Target, a DUF2171 domain-containing protein from Pseudomonadota: MTEKIQAGFMAFLVDGKDGIGAIREVTPTSLVLYVENAGEFVVPLSAVKDVHSQKVLLKPELLDKRILAAIGHVHDSEDPKLVG
Starting design, a 93-residue minibinder: SKRLRIKRRNFRLHLRILIKIKGVDPKVVEKQVKEEFKGESKEQTKEVLKIGKDLVKEYSKKEKKKPKPLSEKQLEVFKVYANEVKAELRKLA

This is the structural model for those sequences.
Amino acid sequence: MTEKIQAGFMAFLVDGKDGIGAIREVTPTSLVLYVENAGEFVVPLSAVKDVHSQKVLLKPELLDKRILAAIGHVHDSEDPKLVG
Amino acid sequence: SKRLRIKRRNFRLHLRILIKIKGVDPKVVEKQVKEEFKGESKEQTKEVLKIGKDLVKEYSKKEKKKPKPLSEKQLEVFKVYANEVKAELRKLA
């Protein structure tokens, strides 16, 4: 892992699928993760699986249950009738 | 198609990142979207252009200042996501 995580990198659980949010802030021990349609959460750096091409892949097994629930709300935009 | 929806959704998320996290003026984002897609079919790009308009509505400010354009790095990444959408549009045309 040679690329440093920066604010603005898009966050993913699965590369090649939907982005779930973005890195809002990086601290020495953690990340502030923006989750689309849900808000901001603190995530430990140990939950990062890979960083490449300005993307951050996360380890879902290391994410807090509340963060996983918030990520579930990103699917609201996949409803063909959903606006906004 | 499913691939077009995913690529359009990731494009929208990237534009939102530019606005919310990188502080880019939403009108600059909308202008860049219009410029990027002006060579594509109007019918196929209506939904993409609507993304830009909707983001301006969501984040618009009453006061306008002389906004900064996208940086060279921001434009490079913007084009990666935009090109993925264009590729899917061209498969459907």

The structures and the binding effects on this page are all computed estimates, and only experiments could confirm them.

The site on the target combines strands and loops. Met10, Gly21 and Ala22 lie in strands and offer a mostly greasy surface. Around them are the loop residues Lys17, Asp18 and Gly19, the acidic loop residue Glu36, and Tyr34 and Arg24 on strands. The starting design covers this surface mainly with its first helix. Binder Ile6 rests against Lys17 and Asp18, Arg9 and Asn10 make polar contacts around the same loop, and Leu13 and Ile17 cover the greasy middle. Ile21 and Lys22 reach Ala7 and Arg24 at the far end. From helix 4, binder Tyr81 also touches Met10. Each step below makes two substitutions in the current lead, which at first is the starting design.

Step 1: R9K and I21L

R9K and I21L are scored together, and the predicted verdict is a loss, so the current lead stays. In the lead, Arg9 bridges to target Glu36 and hydrogen-bonds to the backbone of Gly19 and Val74. Lys9 keeps the Val74 bond but pairs with Asp18 instead of Glu36. Leu21 still touches Arg24 but no longer Ala7. Leucine is as greasy as isoleucine but shaped differently, so it may fit this spot less well. The pair doesn't show which change matters more.

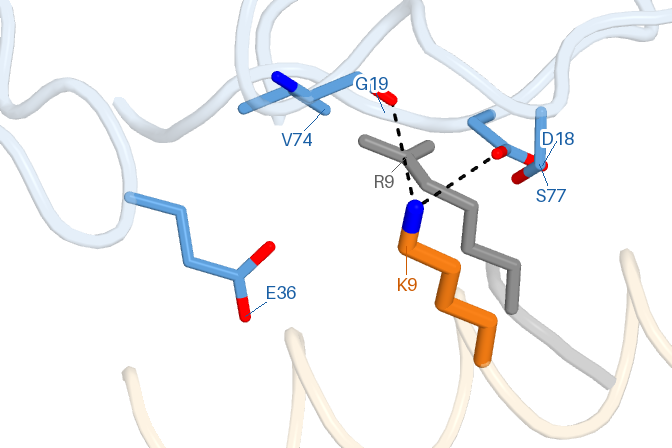
R9K in close-up, with the old side chain gray, the new one orange and target residues including Asp18, Glu36 and Val74 blue. Dashes in these pictures mark polar contacts in a single prediction; the text follows the consensus of the predictions, so the two can differ.

Step 2: I6L and H14Y

A note on I6L with H14Y: the pair is expected to leave affinity for the target as it is, and the lead is kept. Both positions are on helix 1. Leu6 holds the same two target residues as Ile6, Lys17 and Asp18. His14 only grazes Met10, while Tyr14 settles against it, and Arg9 picks up a hydrogen bond to target His75. Leucine and isoleucine are close in size and greasiness, which probably explains why position 6 takes the swap calmly.

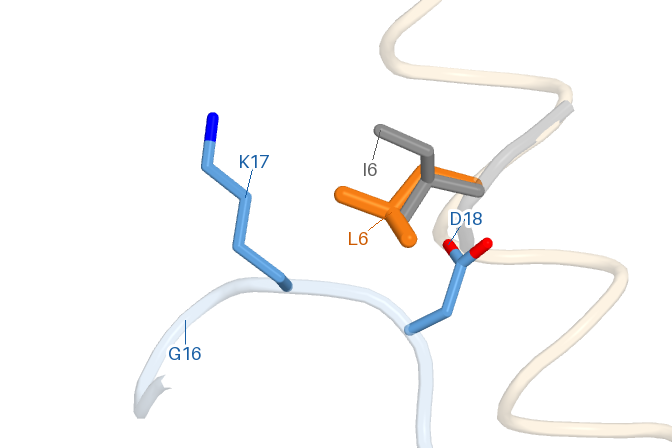
I6L in close-up beside target Lys17 and Asp18.

Step 3: N10Y and I21K

With N10Y and I21K in place, the binder is predicted to be much looser than the current lead, which stays. In the lead, Asn10 touches Met10 and Asp18 and hydrogen-bonds to the backbone of Lys17 and Gly19, while Ile21 lies against Ala7 and Arg24. For this variant the model settles on no trustworthy placement, so there are no new contacts to compare. Tyrosine is far bulkier than asparagine and may not fit in this close-packed spot, but I21K could be just as much to blame.

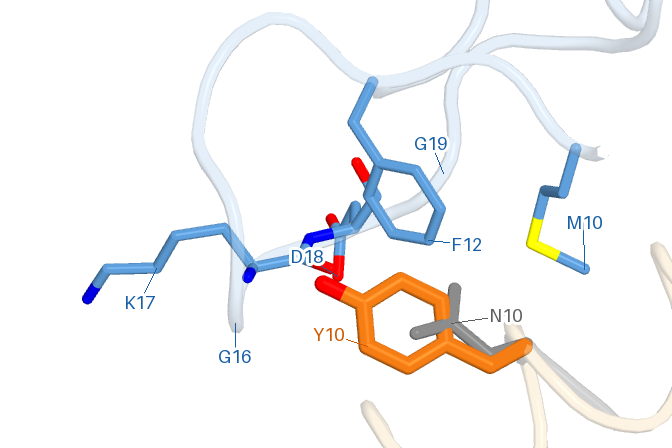
N10Y laid onto the earlier design's pose, near target Met10, Lys17, Asp18 and Gly19.

Step 4: I6E and V77K

Introduce I6E and V77K, and what you get is a predicted decline in binding; the lead is unchanged. Glu6 still lies against Asp18 but loses Lys17. On helix 4, Val77 only brushes target Gln54, whereas Lys77 rests on it and hydrogen-bonds to the backbone of Ser53. Arg9 loses its bond to the Val74 backbone. The likely problem is charge, since Glu6 places one negative group close to another, Asp18. The new contacts at position 77 don't make up for the loss.

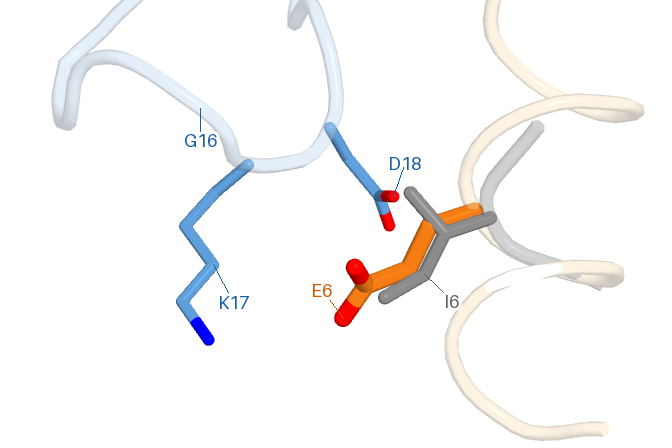
I6E in close-up, with target Lys17 and Asp18.

Step 5: R9S and N10E

R9S and N10E are scored as a pair, with a predicted verdict of loss, and the lead stands. Ser9 gives up the Glu36 salt bridge and the backbone bonds, keeping only faint contact with Asp18 and His75. Glu10 loses both of Asn10's backbone hydrogen bonds and only skims Met10, Phe12 and Lys17. Arg16 gains contact with Glu36. A plausible reason is that Glu10 brings a negative charge into the neighborhood of Asp18, where neutral asparagine sat comfortably. How much R9S adds is unclear.

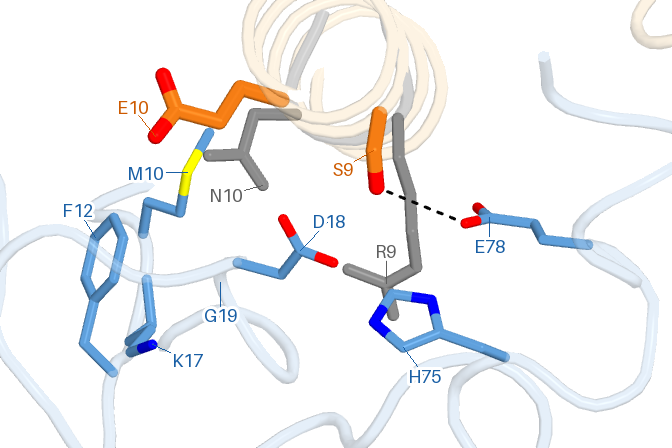
R9S and N10E in close-up, with target Asp18, Gly19 and Lys17 among the residues drawn.

Step 6: I6F and Y81H

A note on I6F with Y81H: together they are predicted to weaken affinity for the target, so neither is carried forward. Phe6 keeps Asp18 but loses Lys17, and Arg9 again loses its bond to the Val74 backbone. His81, on helix 4, still rests on Met10 as Tyr81 did. Phenylalanine is larger than the isoleucine it replaces, and the extra bulk may sit poorly against this loop. Histidine is also more polar than tyrosine, so position 81 may share the cost.

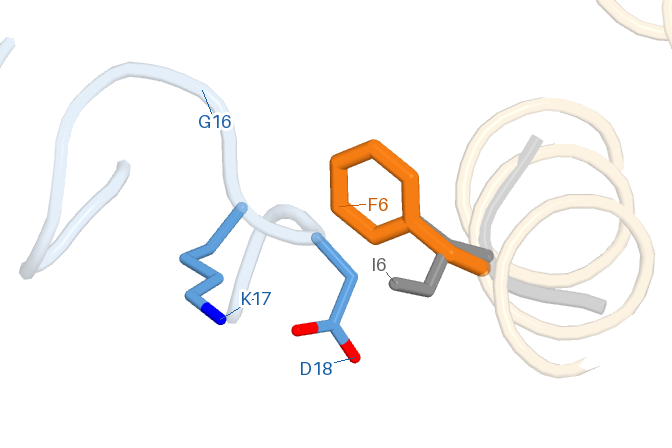
I6F in close-up against target Lys17 and Asp18.

Step 7: K22E and Q32K

With K22E and Q32K, the binder is predicted to be on par with the current lead, and the lead is kept. Lys22, near the end of helix 1, hydrogen-bonds to the backbone of target Ala7. Glu22 loses that bond and only skims Ala7 and Gly8, while Ile21 lets go of Ala7. Position 32, on helix 2, has no lasting contact with the target before or after. The single polar bond from Lys22 therefore seems to be worth little in the prediction.

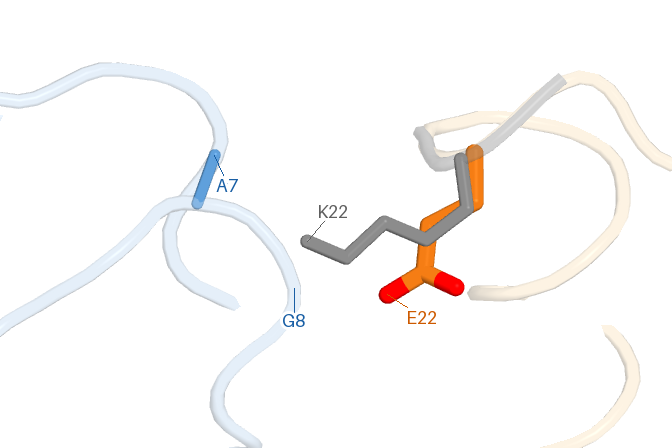
K22E in close-up, with target Ala7 and Gly8.

Step 8: I6K and L13V

Introduce I6K and L13V, and what you get is a large predicted decline in binding; the lead does not change. Leu13 sits mid-helix against Met10, Gly19, Gly21 and Glu36, and Ile6 against Lys17 and Asp18. The model finds no reliable placement for the variant, so the new contacts can't be read. Lys6 would bring a positive charge next to target Lys17, and Val13 is smaller than leucine and would cover less. Either could contribute, and the pair doesn't separate them.

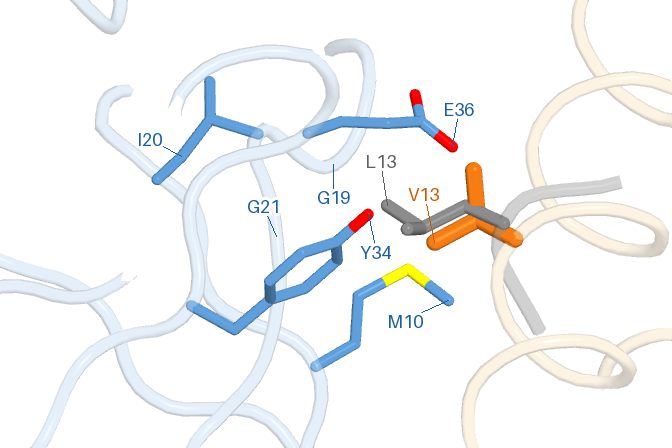
L13V in close-up, with target Met10, Gly19, Gly21 and Glu36.

Step 9: R9N and I17S

R9N and I17S are scored together, and the predicted verdict is a loss, leaving the lead in place. Asn9 swaps all of Arg9's contacts for one hydrogen bond to Asp18. Ile17 covers Gly8, Met10 and Ala22, but Ser17 only grazes Gly8 and Ala22. Some neighbors gain: Asn10 reaches Phe12, His14 settles on Met10, and Ile21 meets Ala22. Serine is small and polar, a likely poor replacement for a greasy side chain on this surface.

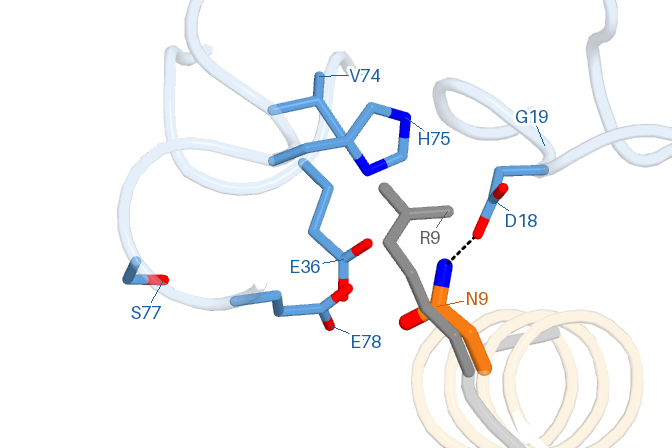
R9N in close-up, with target Asp18, Gly19, Glu36 and Val74.

Step 10: R9M and L13M

A note on R9M with L13M: the pair is expected to weaken affinity for the target, and the lead is retained. Met9 lies against Asp18 and His75 but has no charge to pair with Glu36. Met13 keeps Met10, Gly21 and Glu36, exchanging Gly19 for Ile20. Arg12 also gains contact with Glu78. Position 13 stays well covered, so these contacts don't clearly explain the result, and neither substitution can be singled out.

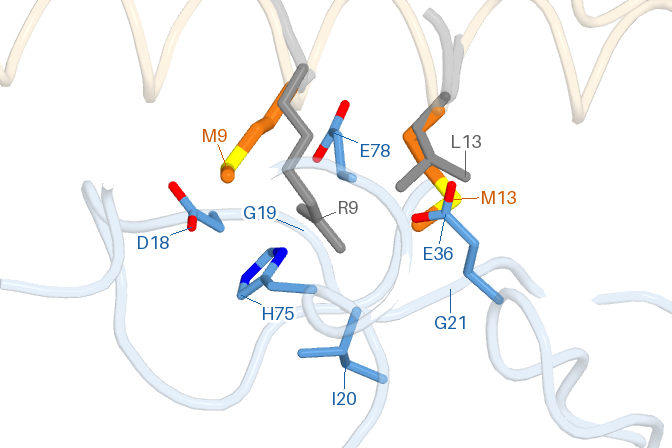
L13M and R9M in close-up, with target Asp18, Gly21, Glu36 and His75.

Step 11: R9N and E63R

With R9N and E63R, the binder is predicted to be tighter than the current lead, so both substitutions are carried forward. Asn9 makes the same lone hydrogen bond to Asp18 seen in step 9, giving up the Glu36 salt bridge. Position 63 is in a binder loop, and neither Glu63 nor Arg63 holds any lasting contact with the target. The contacts show a loss and no gain, so they don't explain the improvement. It belongs to the pair.

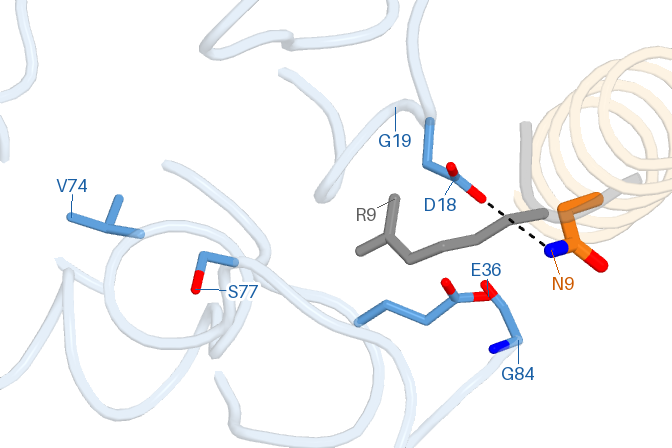
R9N in close-up, with target Asp18, Gly19, Glu36 and Val74.

Step 12: N9R and K22F

Introduce N9R and K22F, and what you get is a predicted improvement in binding. Both are carried forward, returning position 9 to arginine, and Arg63 stays. Arg9 now bridges to Asp18 and touches Val83. Phe22 covers Ala7, Gly8 and Arg24, where Lys22 had only its bond to the Ala7 backbone. The whole binder also shifts: Asn10 gains Phe12, His14 gains Met10, and Ile17 trades Gly8 for Gly21, while Ile6 loses Asp18 and Leu13 loses Gly21. Phe22's large greasy ring may help, but the shift and N9R prevent a clean assignment.

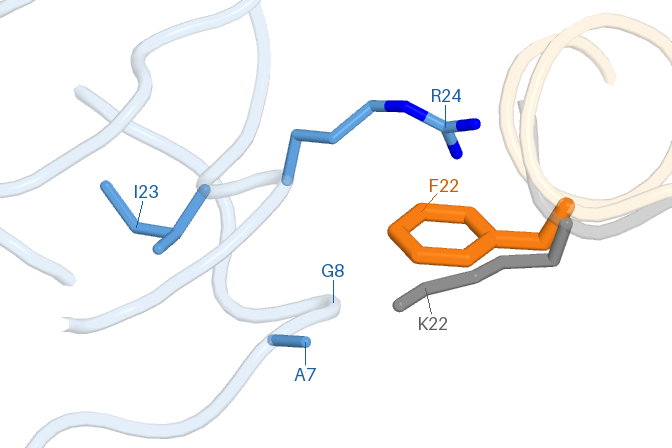
K22F in close-up, the old binder laid onto the new pose, with target Ala7, Gly8 and Arg24.

Step 13: R16N and V77L

R16N and V77L are scored together, with a neutral predicted verdict, and the lead stays. In the shifted pose, Arg16 forms a salt bridge with Glu36, which Asn16 replaces with a hydrogen bond. Leu77 keeps Phe9 and Gln54 and adds Gly8, but the hydrogen bond from Val77's backbone to Gln54 is gone, as is Arg12's salt bridge with Glu78. Leucine's extra greasy bulk may offset some of the lost polar contact, though the pair can't prove it.

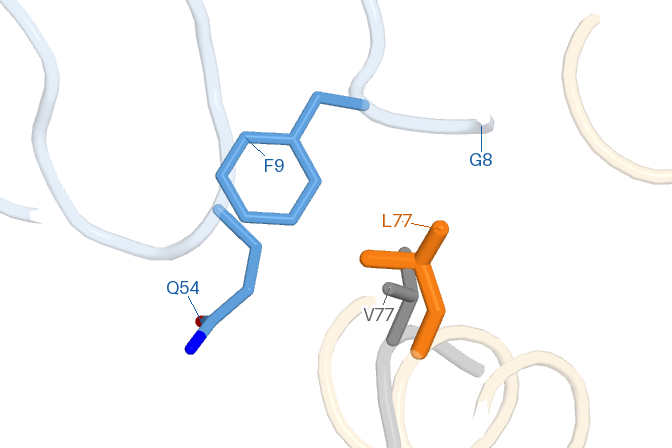
V77L in close-up, with target Gly8, Phe9 and Gln54.

Step 14: F22G and Y81L

A note on F22G with Y81L: affinity for the target is predicted to stay as it is, and the lead is kept. Gly22 has no side chain to cover Ala7, Gly8 and Arg24. Leu81 still rests on Met10 but loses Lys55 and Tyr81's hydrogen bonds to the backbone of Met10 and Gln54. In return, Lys20 hydrogen-bonds to Asn37 and Val80 meets Ser53. Those gains look small beside the losses, so the contacts don't fully explain the tie. It does caution against crediting Phe22 alone for step 12.

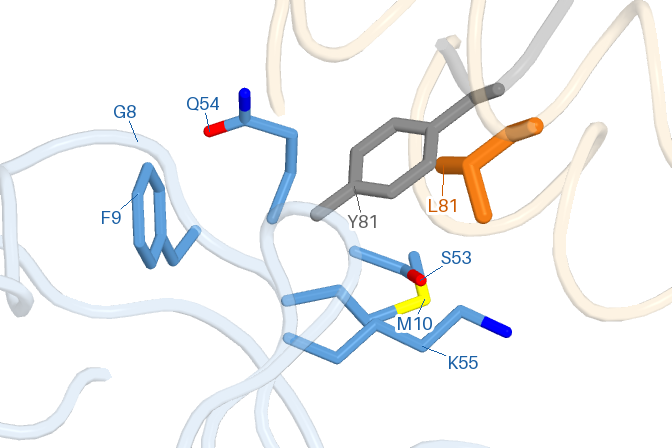
Y81L in close-up, with target Met10, Gln54 and Lys55.

Step 15: Y81A and E84N

With Y81A and E84N, the binder is predicted to be much looser than the current lead, which is unchanged. Both positions are on helix 4. Ala81 loses everything Tyr81 holds: Met10, Lys55 and the backbone bonds. Asn84 loses Glu84's salt bridge with Lys55, and Phe22 lets go of Ala7. Alanine is probably too small to replace tyrosine here, whereas Leu81 in step 14 still covered Met10. The lost charge pair at position 84 may also count.

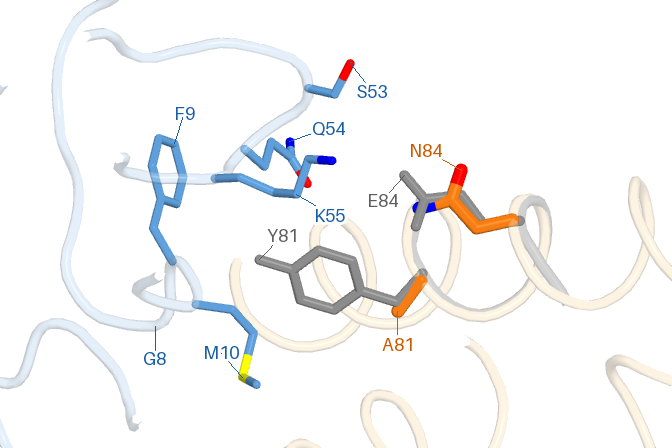
Y81A and E84N in close-up, with target Met10, Gln54 and Lys55.

Step 16: R5P and R9L

Introduce R5P and R9L, and what you get is no predicted shift in binding, so the lead stays. Arg5, near the start of helix 1, touches target Gly84, and Pro5 does not. Leu9 loses the Asp18 salt bridge and the Val83 contact, keeping only a faint touch on Asp18, while Ile6 regains Asp18. The polar contacts at this end of the helix seem to add little in the prediction, at least when both are changed together.

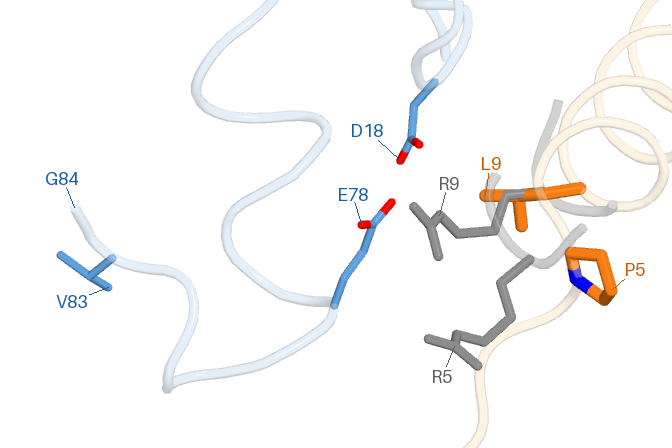
R9L and R5P in close-up, with target Asp18, Val83 and Gly84.

The final design

The best design is the lead from step 12: the starting sequence with K22F and E63R, and arginine at position 9 as at the start. It is predicted to bind far better than the starting design.

Final design: SKRLRIKRRNFRLHLRILIKIFGVDPKVVEKQVKEEFKGESKEQTKEVLKIGKDLVKEYSKKRKKKPKPLSEKQLEVFKVYANEVKAELRKLA

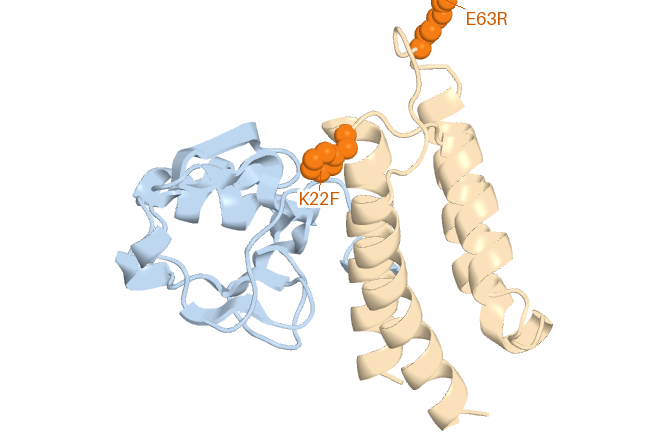
The whole final complex, target pale blue and binder pale orange, with the side chains that differ from the start as orange spheres.

What this target wants from a binder

The predictions favor a greasy first helix with selected polar contacts. Position 6 suits a medium-sized greasy residue: isoleucine and leucine do equally well, while the pairs carrying phenylalanine, glutamate or lysine all fall behind. Position 10 favors asparagine, which reaches the backbone of Lys17 and Gly19; the pairs with tyrosine or glutamate there do worse. Leucine at 13 and isoleucine at 17 and 21 also look worth keeping, although every test of them came with a second change.

On helix 4, position 81 wants a side chain large enough to cover Met10. Tyrosine does this and adds polar contacts, leucine may suffice, and alanine looks risky. Glu84, which pairs with Lys55, is worth keeping until it is tested alone.

Position 9 is forgiving, since results there change with the partner substitution. Position 22 is open too: phenylalanine came with a gain, yet glutamate and glycine each matched the lead of their time. E63R also came with a gain, for reasons the contacts don't show.

What to avoid is negative charge beside Asp18, positive charge beside Lys17, and small or polar side chains over the greasy center.